The target is ribonuclease P protein subunit p14.

Target sequence: MERIPASPATYERIVYKNPSEHHYLKVRLEFQERGIELTAAQFKQLVILALKDLFGEVGAALTLDVLTYEERTLSAILRICSSGLVKLWSSLTLLGSYQGKKCAFRVMQVSPFLLALSGNSRELVLD

Starting minibinder sequence: SSISELYEELARLLKRLFFKSPEEEKKVEEKAKRAEEYNAIIDEENLEELVRLLREEAEKASQ

This is the structural model for those sequences.
Amino acid sequence: MERIPASPATYERIVYKNPSEHHYLKVRLEFQERGIELTAAQFKQLVILALKDLFGEVGAALTLDVLTYEERTLSAILRICSSGLVKLWSSLTLLGSYQGKKCAFRVMQVSPFLLALSGNSRELVLD
Amino acid sequence: SSISELYEELARLLKRLFFKSPEEEKKVEEKAKRAEEYNAIIDEENLEELVRLLREEAEKASQ
């Protein structure tokens, strides 16, 4: 079997490597009451509410992605631009209620690398 | 306790960096106290890291 060499007439180079643009958080939302269920959309809205509740429209304007969401455990992997990390993390840490029900986020792991996030579940699904 | 001290430091750094009015400062202090009282399961290492990152931001802002 023969490997085909790269074409000598066409080449592109990446001259340098940029610092990480994003950070990833593995989080779990816990309610004092049992049996609370949230859809993925409701979970994202709650995270946005946490940002807005602490930082107002500045927080609400941050680009936030929910990469995975596990409804049974209320667990997710979130992605945020690195410049927004401390605002997001602080907002999750200080959130104490949703719709009159006591709750808290548990930030389990934070990393600039998605694949560095640990866990017992191997069902992480990325787009 | 050291968890209580971390929440106090978190609130202090947030106020220094982001919240200047007395109304905003009171809001942050109340949120931190409520979070401390409710959060029975906190990862102290993650809270220490958040506080460290905020200290770094505060040092940059003072220079």
């Amino acid at each position: 079997m023969e490997r085909i060499p790269a074409s000598p007439a066409t080449y592109e180079r990446i001259v340098y490597k940029n610092p990480s643009e994003h950070h990833y958080l593995k989080v779990r939302l816990e309610f004092q009451e049992r049996g609370i269920e949230l859809t993925a959309a409701q979970f994202k809205q709650l995270v946005i509410l946490a940002l807005k509740d602490l930082f107002g429209e500045v927080g609400a304007a941050l680009t936030l992605d929910v990469l995975t969401y596990e409804e049974r455990t209320l667990s997710a992997i979130l992605r945020i631009c690195s410049s927004g990390l401390v605002k997001l993390w602080s907002s999750l840490t200080l959130l104490g209620s949703y719709q009159g029900k006591k709750c808290a986020f548990r930030v389990m792991q934070v990393s600039p690398f998605l694949l560095a996030l640990s866990g017992n579940s191997r069902e992480l699904v990325l787009d | 306790s050291s968890i209580s001290e971390l929440y106090e430091e978190l609130a202090r750094l947030l106020k220094r960096l982001f919240f200047k009015s007395p109304e905003e400062e009171k809001k942050v202090e109340e949120k931190a106290k409520r979070a401390e009282e409710y959060n029975a399961i906190i990862d102290e290492e993650n809270l220490e890291e958040l506080v460290r990152l905020l200290r770094e931001e505060a040092e940059k802002a003072s220079q």

Nothing here is measured; all structures and outcomes are computed predictions.

Trial 1 mutates binder Tyr7 to His and Leu50 to Trp. In terms of predicted binding, this makes the binder far inferior to the template, the best design so far. His7 only grazes target Thr93, where tyrosine packed. Leu50 rested on target Trp89, while the indole also meets Val86 and Ser90 and may crowd that helix. The starting design stays the template.

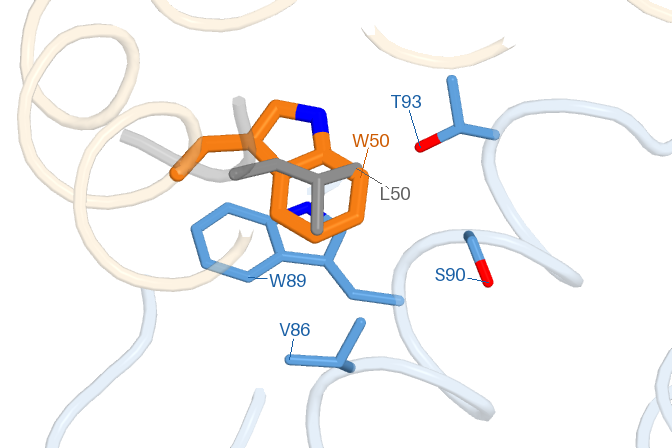
Binder Leu50 to Trp, old side chain gray and new orange, with target Val86, Trp89, Ser90 and Thr93 in blue. Only one of the repeated predictions is pictured each time, with dashes for its possible hydrogen bonds; the description keeps to bonds found in a majority of the models.

Trial 2 mutates Phe19 to Leu and Glu49 to Ser, a variant expected to bind less tightly than the template. Phenylalanine covered target Leu54 and Phe55, but leucine reaches only Phe55. Ser49 still touches target Trp89, so reduced hydrophobic cover at position 19 is a plausible cause, though neither mutation is tested alone.

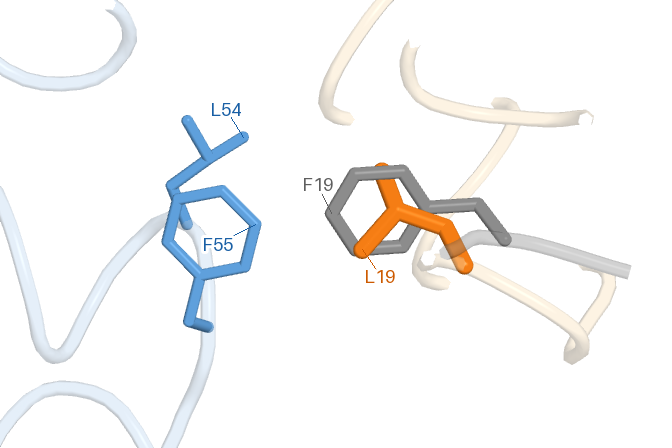
Binder Phe19 to Leu, beside target Leu54 and Phe55.

Trial 3 mutates Tyr7 to Thr and Leu14 to Glu. Predicted target engagement is greatly reduced relative to the template. The original residues lay against target Thr93 and Ser90, respectively, and the variant cannot be placed reliably. Burying a carboxylate where leucine sat may be costly.

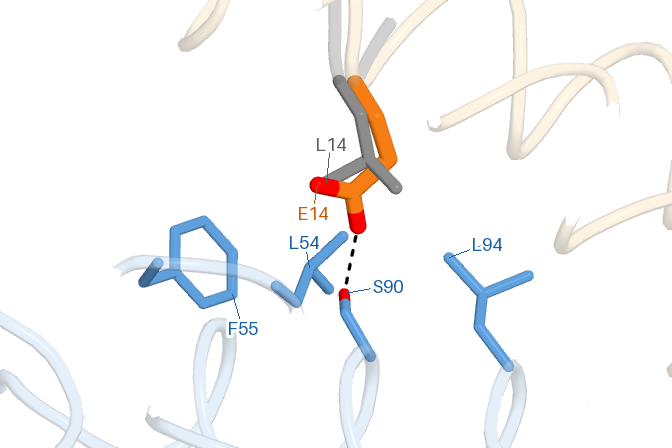
Binder Leu14 to Glu, with target Leu54, Phe55, Ser90 and Leu94.

Trial 4 mutates Ile3 to Ser and Ser62 to Ala. Computed binding verdict: steady, and the template stays. Neither position holds a lasting target contact, before or after. Binder Tyr7 leaves target Thr93 and binder Asn46 loses its hydrogen bond to the target Met108 backbone, suggesting that both contacts are dispensable.

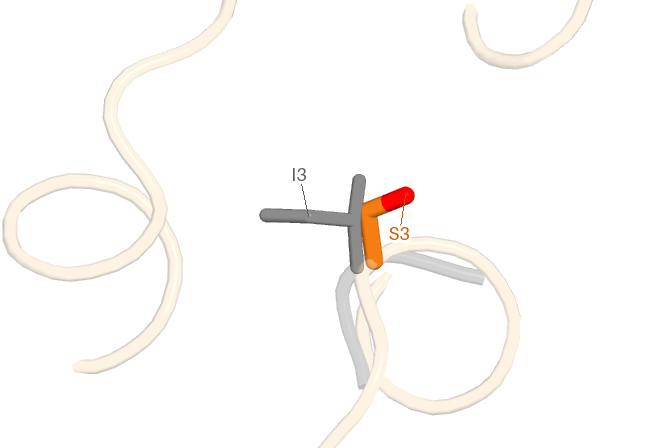
Binder Ile3 to Ser, with no target residue near enough to draw.

Trial 5 mutates Leu14 to Phe and Leu50 to Phe, which is predicted to make the binder much inferior to the template. The leucines met target Ser90 and Trp89, respectively; with the rings, no dependable binding arrangement emerges. Both positions stay hydrophobic, so size or shape is the likelier problem.

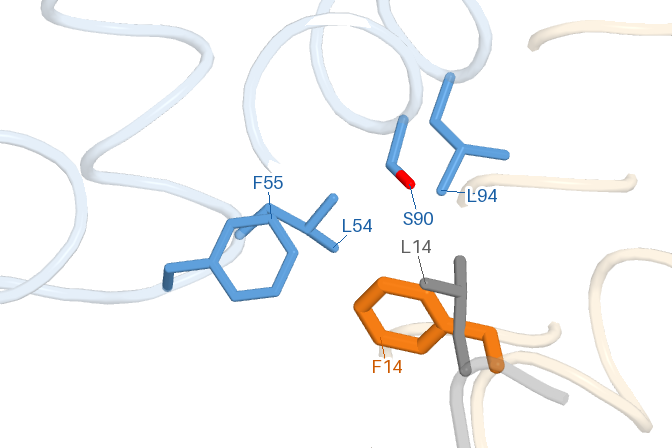
Binder Leu14 to Phe, with target Leu54, Phe55, Ser90 and Leu94.

Trial 6 mutates Phe19 to Met and Leu50 to His. As modelled, the variant binds far less tightly than the template. Met19 keeps target Phe55 but loses Leu54. His50 stays on target Trp89 and adds hydrogen bonds to Ser90 and Thr93, which may not repay the cost of stripping water from a polar ring.

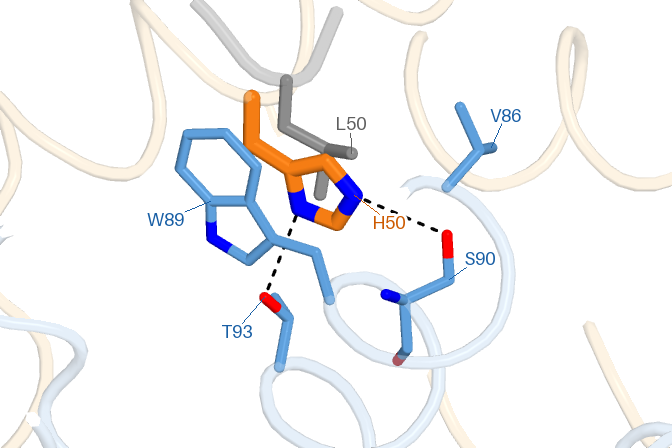
Binder Leu50 to His, with target Val86, Trp89, Ser90 and Thr93.

Trial 7 mutates Phe18 to Tyr and Ala35 to Lys. Computed engagement falls far below the template's. Tyr18 preserves the contacts with target Phe55 and Lys87. Lys35 keeps alanine's contact with target Leu94 and hydrogen-bonds to the Leu95 backbone, while binder Lys31 leaves target Leu94. A long, charged side chain may fit poorly at position 35, although the added hydroxyl at 18 could also matter.

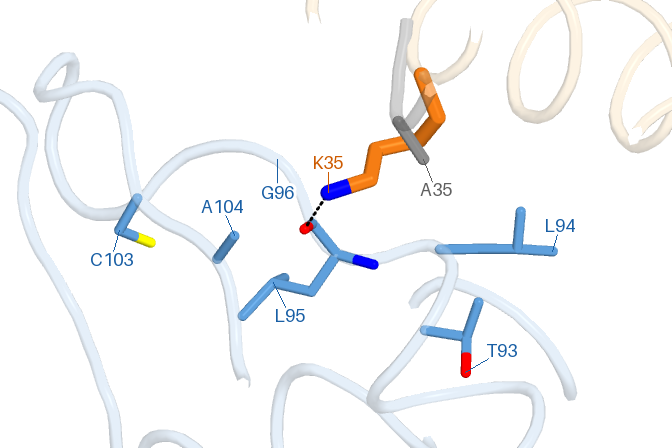
Binder Ala35 to Lys, near target Thr93, Leu94, Leu95 and Gly96.

Trial 8 mutates Ala40 to Pro and Glu44 to Leu. Predicted binding verdict: improved, and this variant becomes the template. Neither position has a persistent target contact in either design, and binder Tyr7 merely shifts from target Thr93 to Leu94. The contacts do not explain the gain. Proline might stiffen the loop before the binder's third helix, but its effect cannot be separated from that of Leu44.

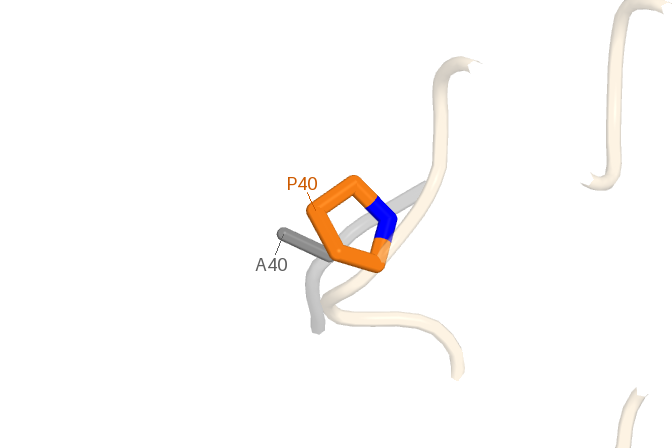
Binder Ala40 to Pro, with no target residue within drawing range.

Trial 9 mutates Leu47 to Phe and Glu49 to Phe, leaving expected binding on par with the template. Phe47 settles against target Thr93, which leucine only brushed, and Phe49 adds target Tyr11 to the existing Trp89 contact. Binder Lys31, meanwhile, loses target Leu94. The extra aromatic surface brings no evident net benefit, and neither mutation is kept.

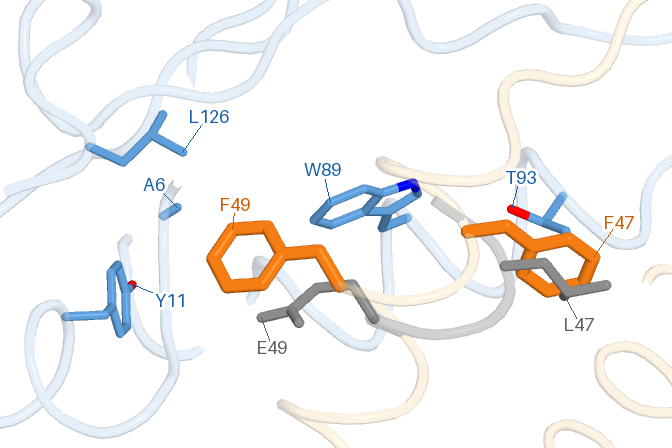
Binder Leu47 to Phe and Glu49 to Phe, near target Tyr11, Trp89 and Thr93.

Trial 10 mutates Leu14 to Tyr and Lys31 to Leu, a variant predicted to bind much less tightly than the template. Leu14 touched target Ser90; tyrosine hydrogen-bonds to it and also reaches target Leu54 and Leu94. Leu31 keeps only target Leu54, giving up Leu94 and the salt bridge to Asp53. Crowding at 14 and the lost charge pair could both contribute.

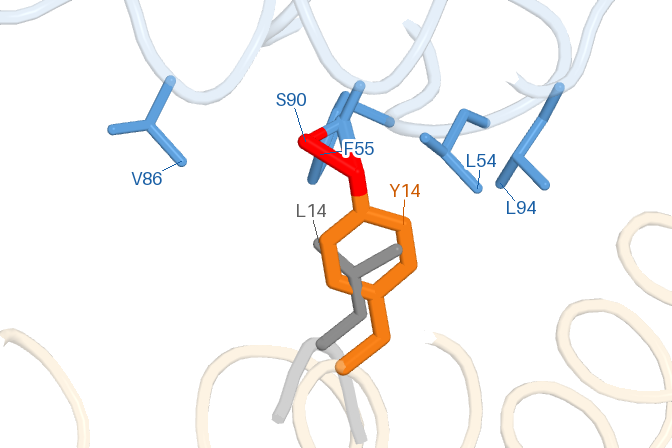
Binder Leu14 to Tyr, among target Leu54, Phe55, Val86, Ser90 and Leu94.

Trial 11 mutates Leu10 to Pro and Lys31 to Ile. Modelled engagement is sharply reduced relative to the template. Pro10 loses leucine's contact with target Leu94 and, lacking a backbone amide hydrogen, probably disturbs the binder's first helix. Ile31 retains lysine's packing against target Asp53, Leu54 and Leu94 but cannot form the salt bridge.

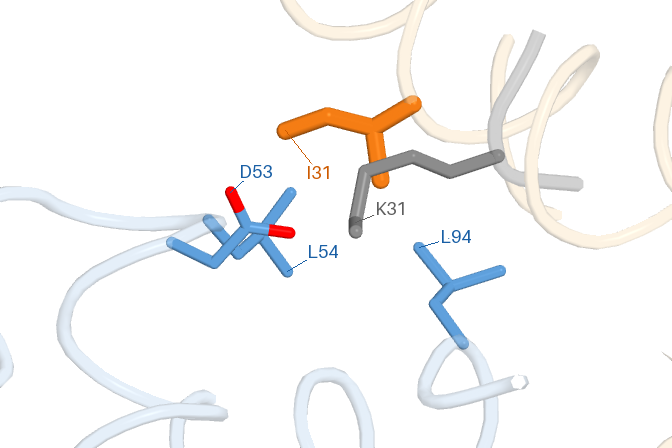
Binder Lys31 to Ile, with target Asp53, Leu54 and Leu94.

Trial 12 mutates Lys27 to His and Glu49 to Trp. Computed binding verdict against the template: worsened. Lys27 only skimmed target Asp53 and Leu54, whereas histidine hydrogen-bonds to the Asp53 backbone. Trp49 touches target Trp89, as glutamate did. These contacts leave the decline unexplained, though less positive charge near the target aspartate might play a part.

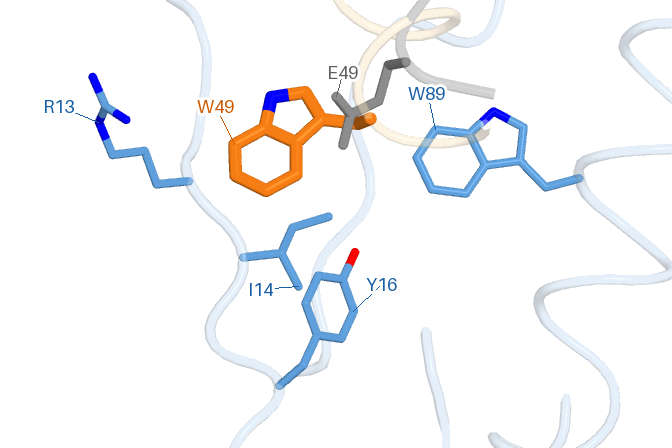
Binder Glu49 to Trp, with target Arg13, Ile14, Tyr16 and Trp89.

Trial 13 mutates binder Ala35 to Met and Leu54 to Phe, making predicted binding far inferior to the template's. Met35 extends beyond target Leu94 to Leu95 and Gly96, and binder Phe54 beyond target Val86 to Ser90. Both touch more of the target, but larger side chains at already snug sites may wedge the surfaces apart.

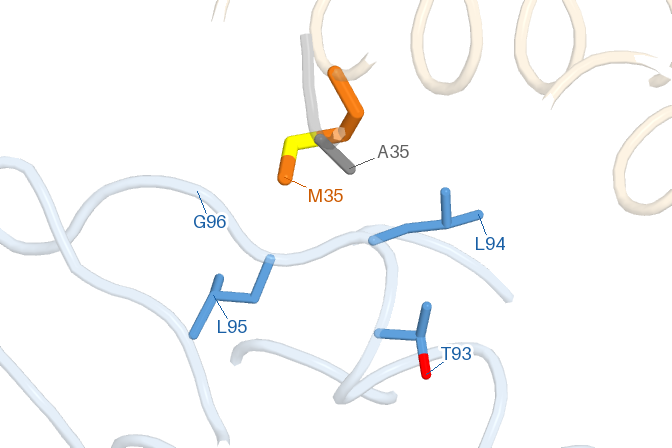
Binder Ala35 to Met, with target Thr93, Leu94, Leu95 and Gly96.

Trial 14 mutates Phe19 to Val and Ala35 to Trp. The variant is expected to bind far more weakly than the template. Position 19 loses target Leu54 and Phe55, and position 35 loses target Leu94, with no stable replacements. Valine is probably too short to span its patch, and tryptophan too large for alanine's space.

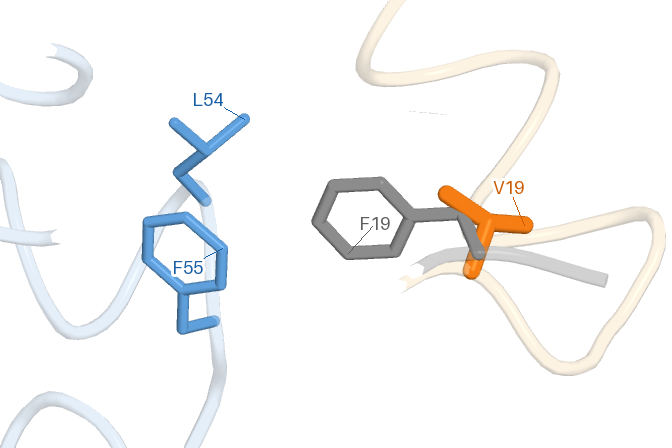
Binder Phe19 to Val, with target Leu54 and Phe55.

Trial 15 mutates binder Lys27 to Leu and Leu54 to Phe. Predicted engagement is greatly reduced from the template's. Leu27 loses lysine's light touch on target Asp53 and Leu54. Binder Phe54 again spreads from target Val86 to Ser90, which binder Leu14 now leaves. Two large declines sharing this phenylalanine suggest a poor fit, although it is accompanied by another mutation each time.

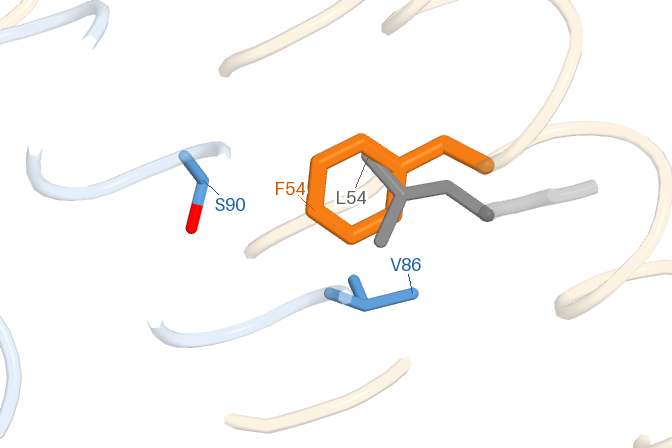
Binder Leu54 to Phe, beside target Val86 and Ser90.

Trial 16 mutates Ile41 to Asp and Asn46 to Ile. Computed binding verdict: improved over the template, and both are kept. Ile41 lay against target Glu30, whereas Asp41 uses its backbone to hydrogen-bond to target Arg106, whose positive charge may also suit an acidic neighbour. Ile46 gives up asparagine's hydrogen bonds to the target backbone at Val107 and Met108, keeps Trp89 and adds hydrophobic packing with Val107. Either mutation, or both, could supply the gain.

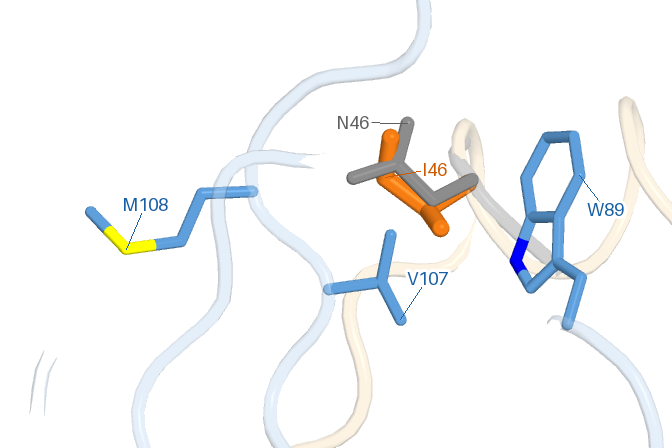
Binder Asn46 to Ile, with target Trp89, Val107 and Met108.

The best design carries Ala40 to Pro, Ile41 to Asp, Glu44 to Leu and Asn46 to Ile. It is predicted to bind far better than the starting design, with a confidently modelled interface.

Final sequence: SSISELYEELARLLKRLFFKSPEEEKKVEEKAKRAEEYNPDIDLEILEELVRLLREEAEKASQ

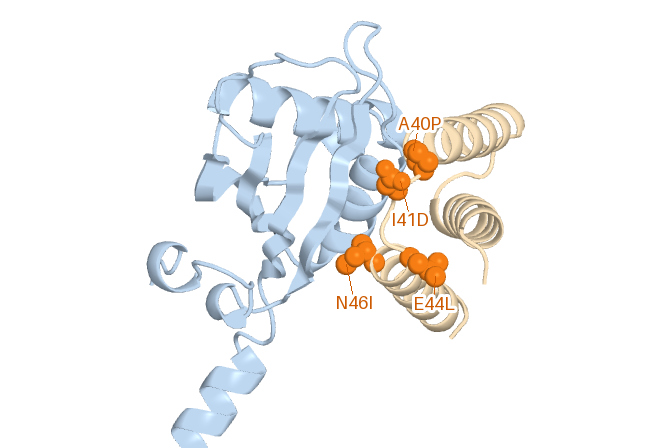
The final complex, with the target pale blue, the binder pale orange and side chains that differ from the start as orange spheres.

The predictions favor a closely fitted hydrophobic face along the target helix from Val86 to Leu94. Binder leucines 10, 14, 50, 53 and 54 supply much of it, with Tyr7 and the small Ala35 against target Leu94. They also favor keeping binder Phe18 on target Phe55 and Lys87, binder Phe19 across target Leu54 and Phe55, and a positive charge at binder position 31 opposite target Asp53. The predicted gains come from the binder's second loop and the start of its third helix: Pro40 with Leu44, neither in steady contact, and Asp41 with Ile46, which meet target Arg106, Trp89 and Val107.

Because the mutations come in pairs, preferences at single positions remain inferences. The predictions argue against charge or aromatic bulk at binder position 14, rings at 50 and 54, large residues at 35, smaller non-aromatic ones at 19, proline at 10, and loss of the lysines at 27 and 31. They favor preserving the fit of this face over enlarging side chains for extra contacts.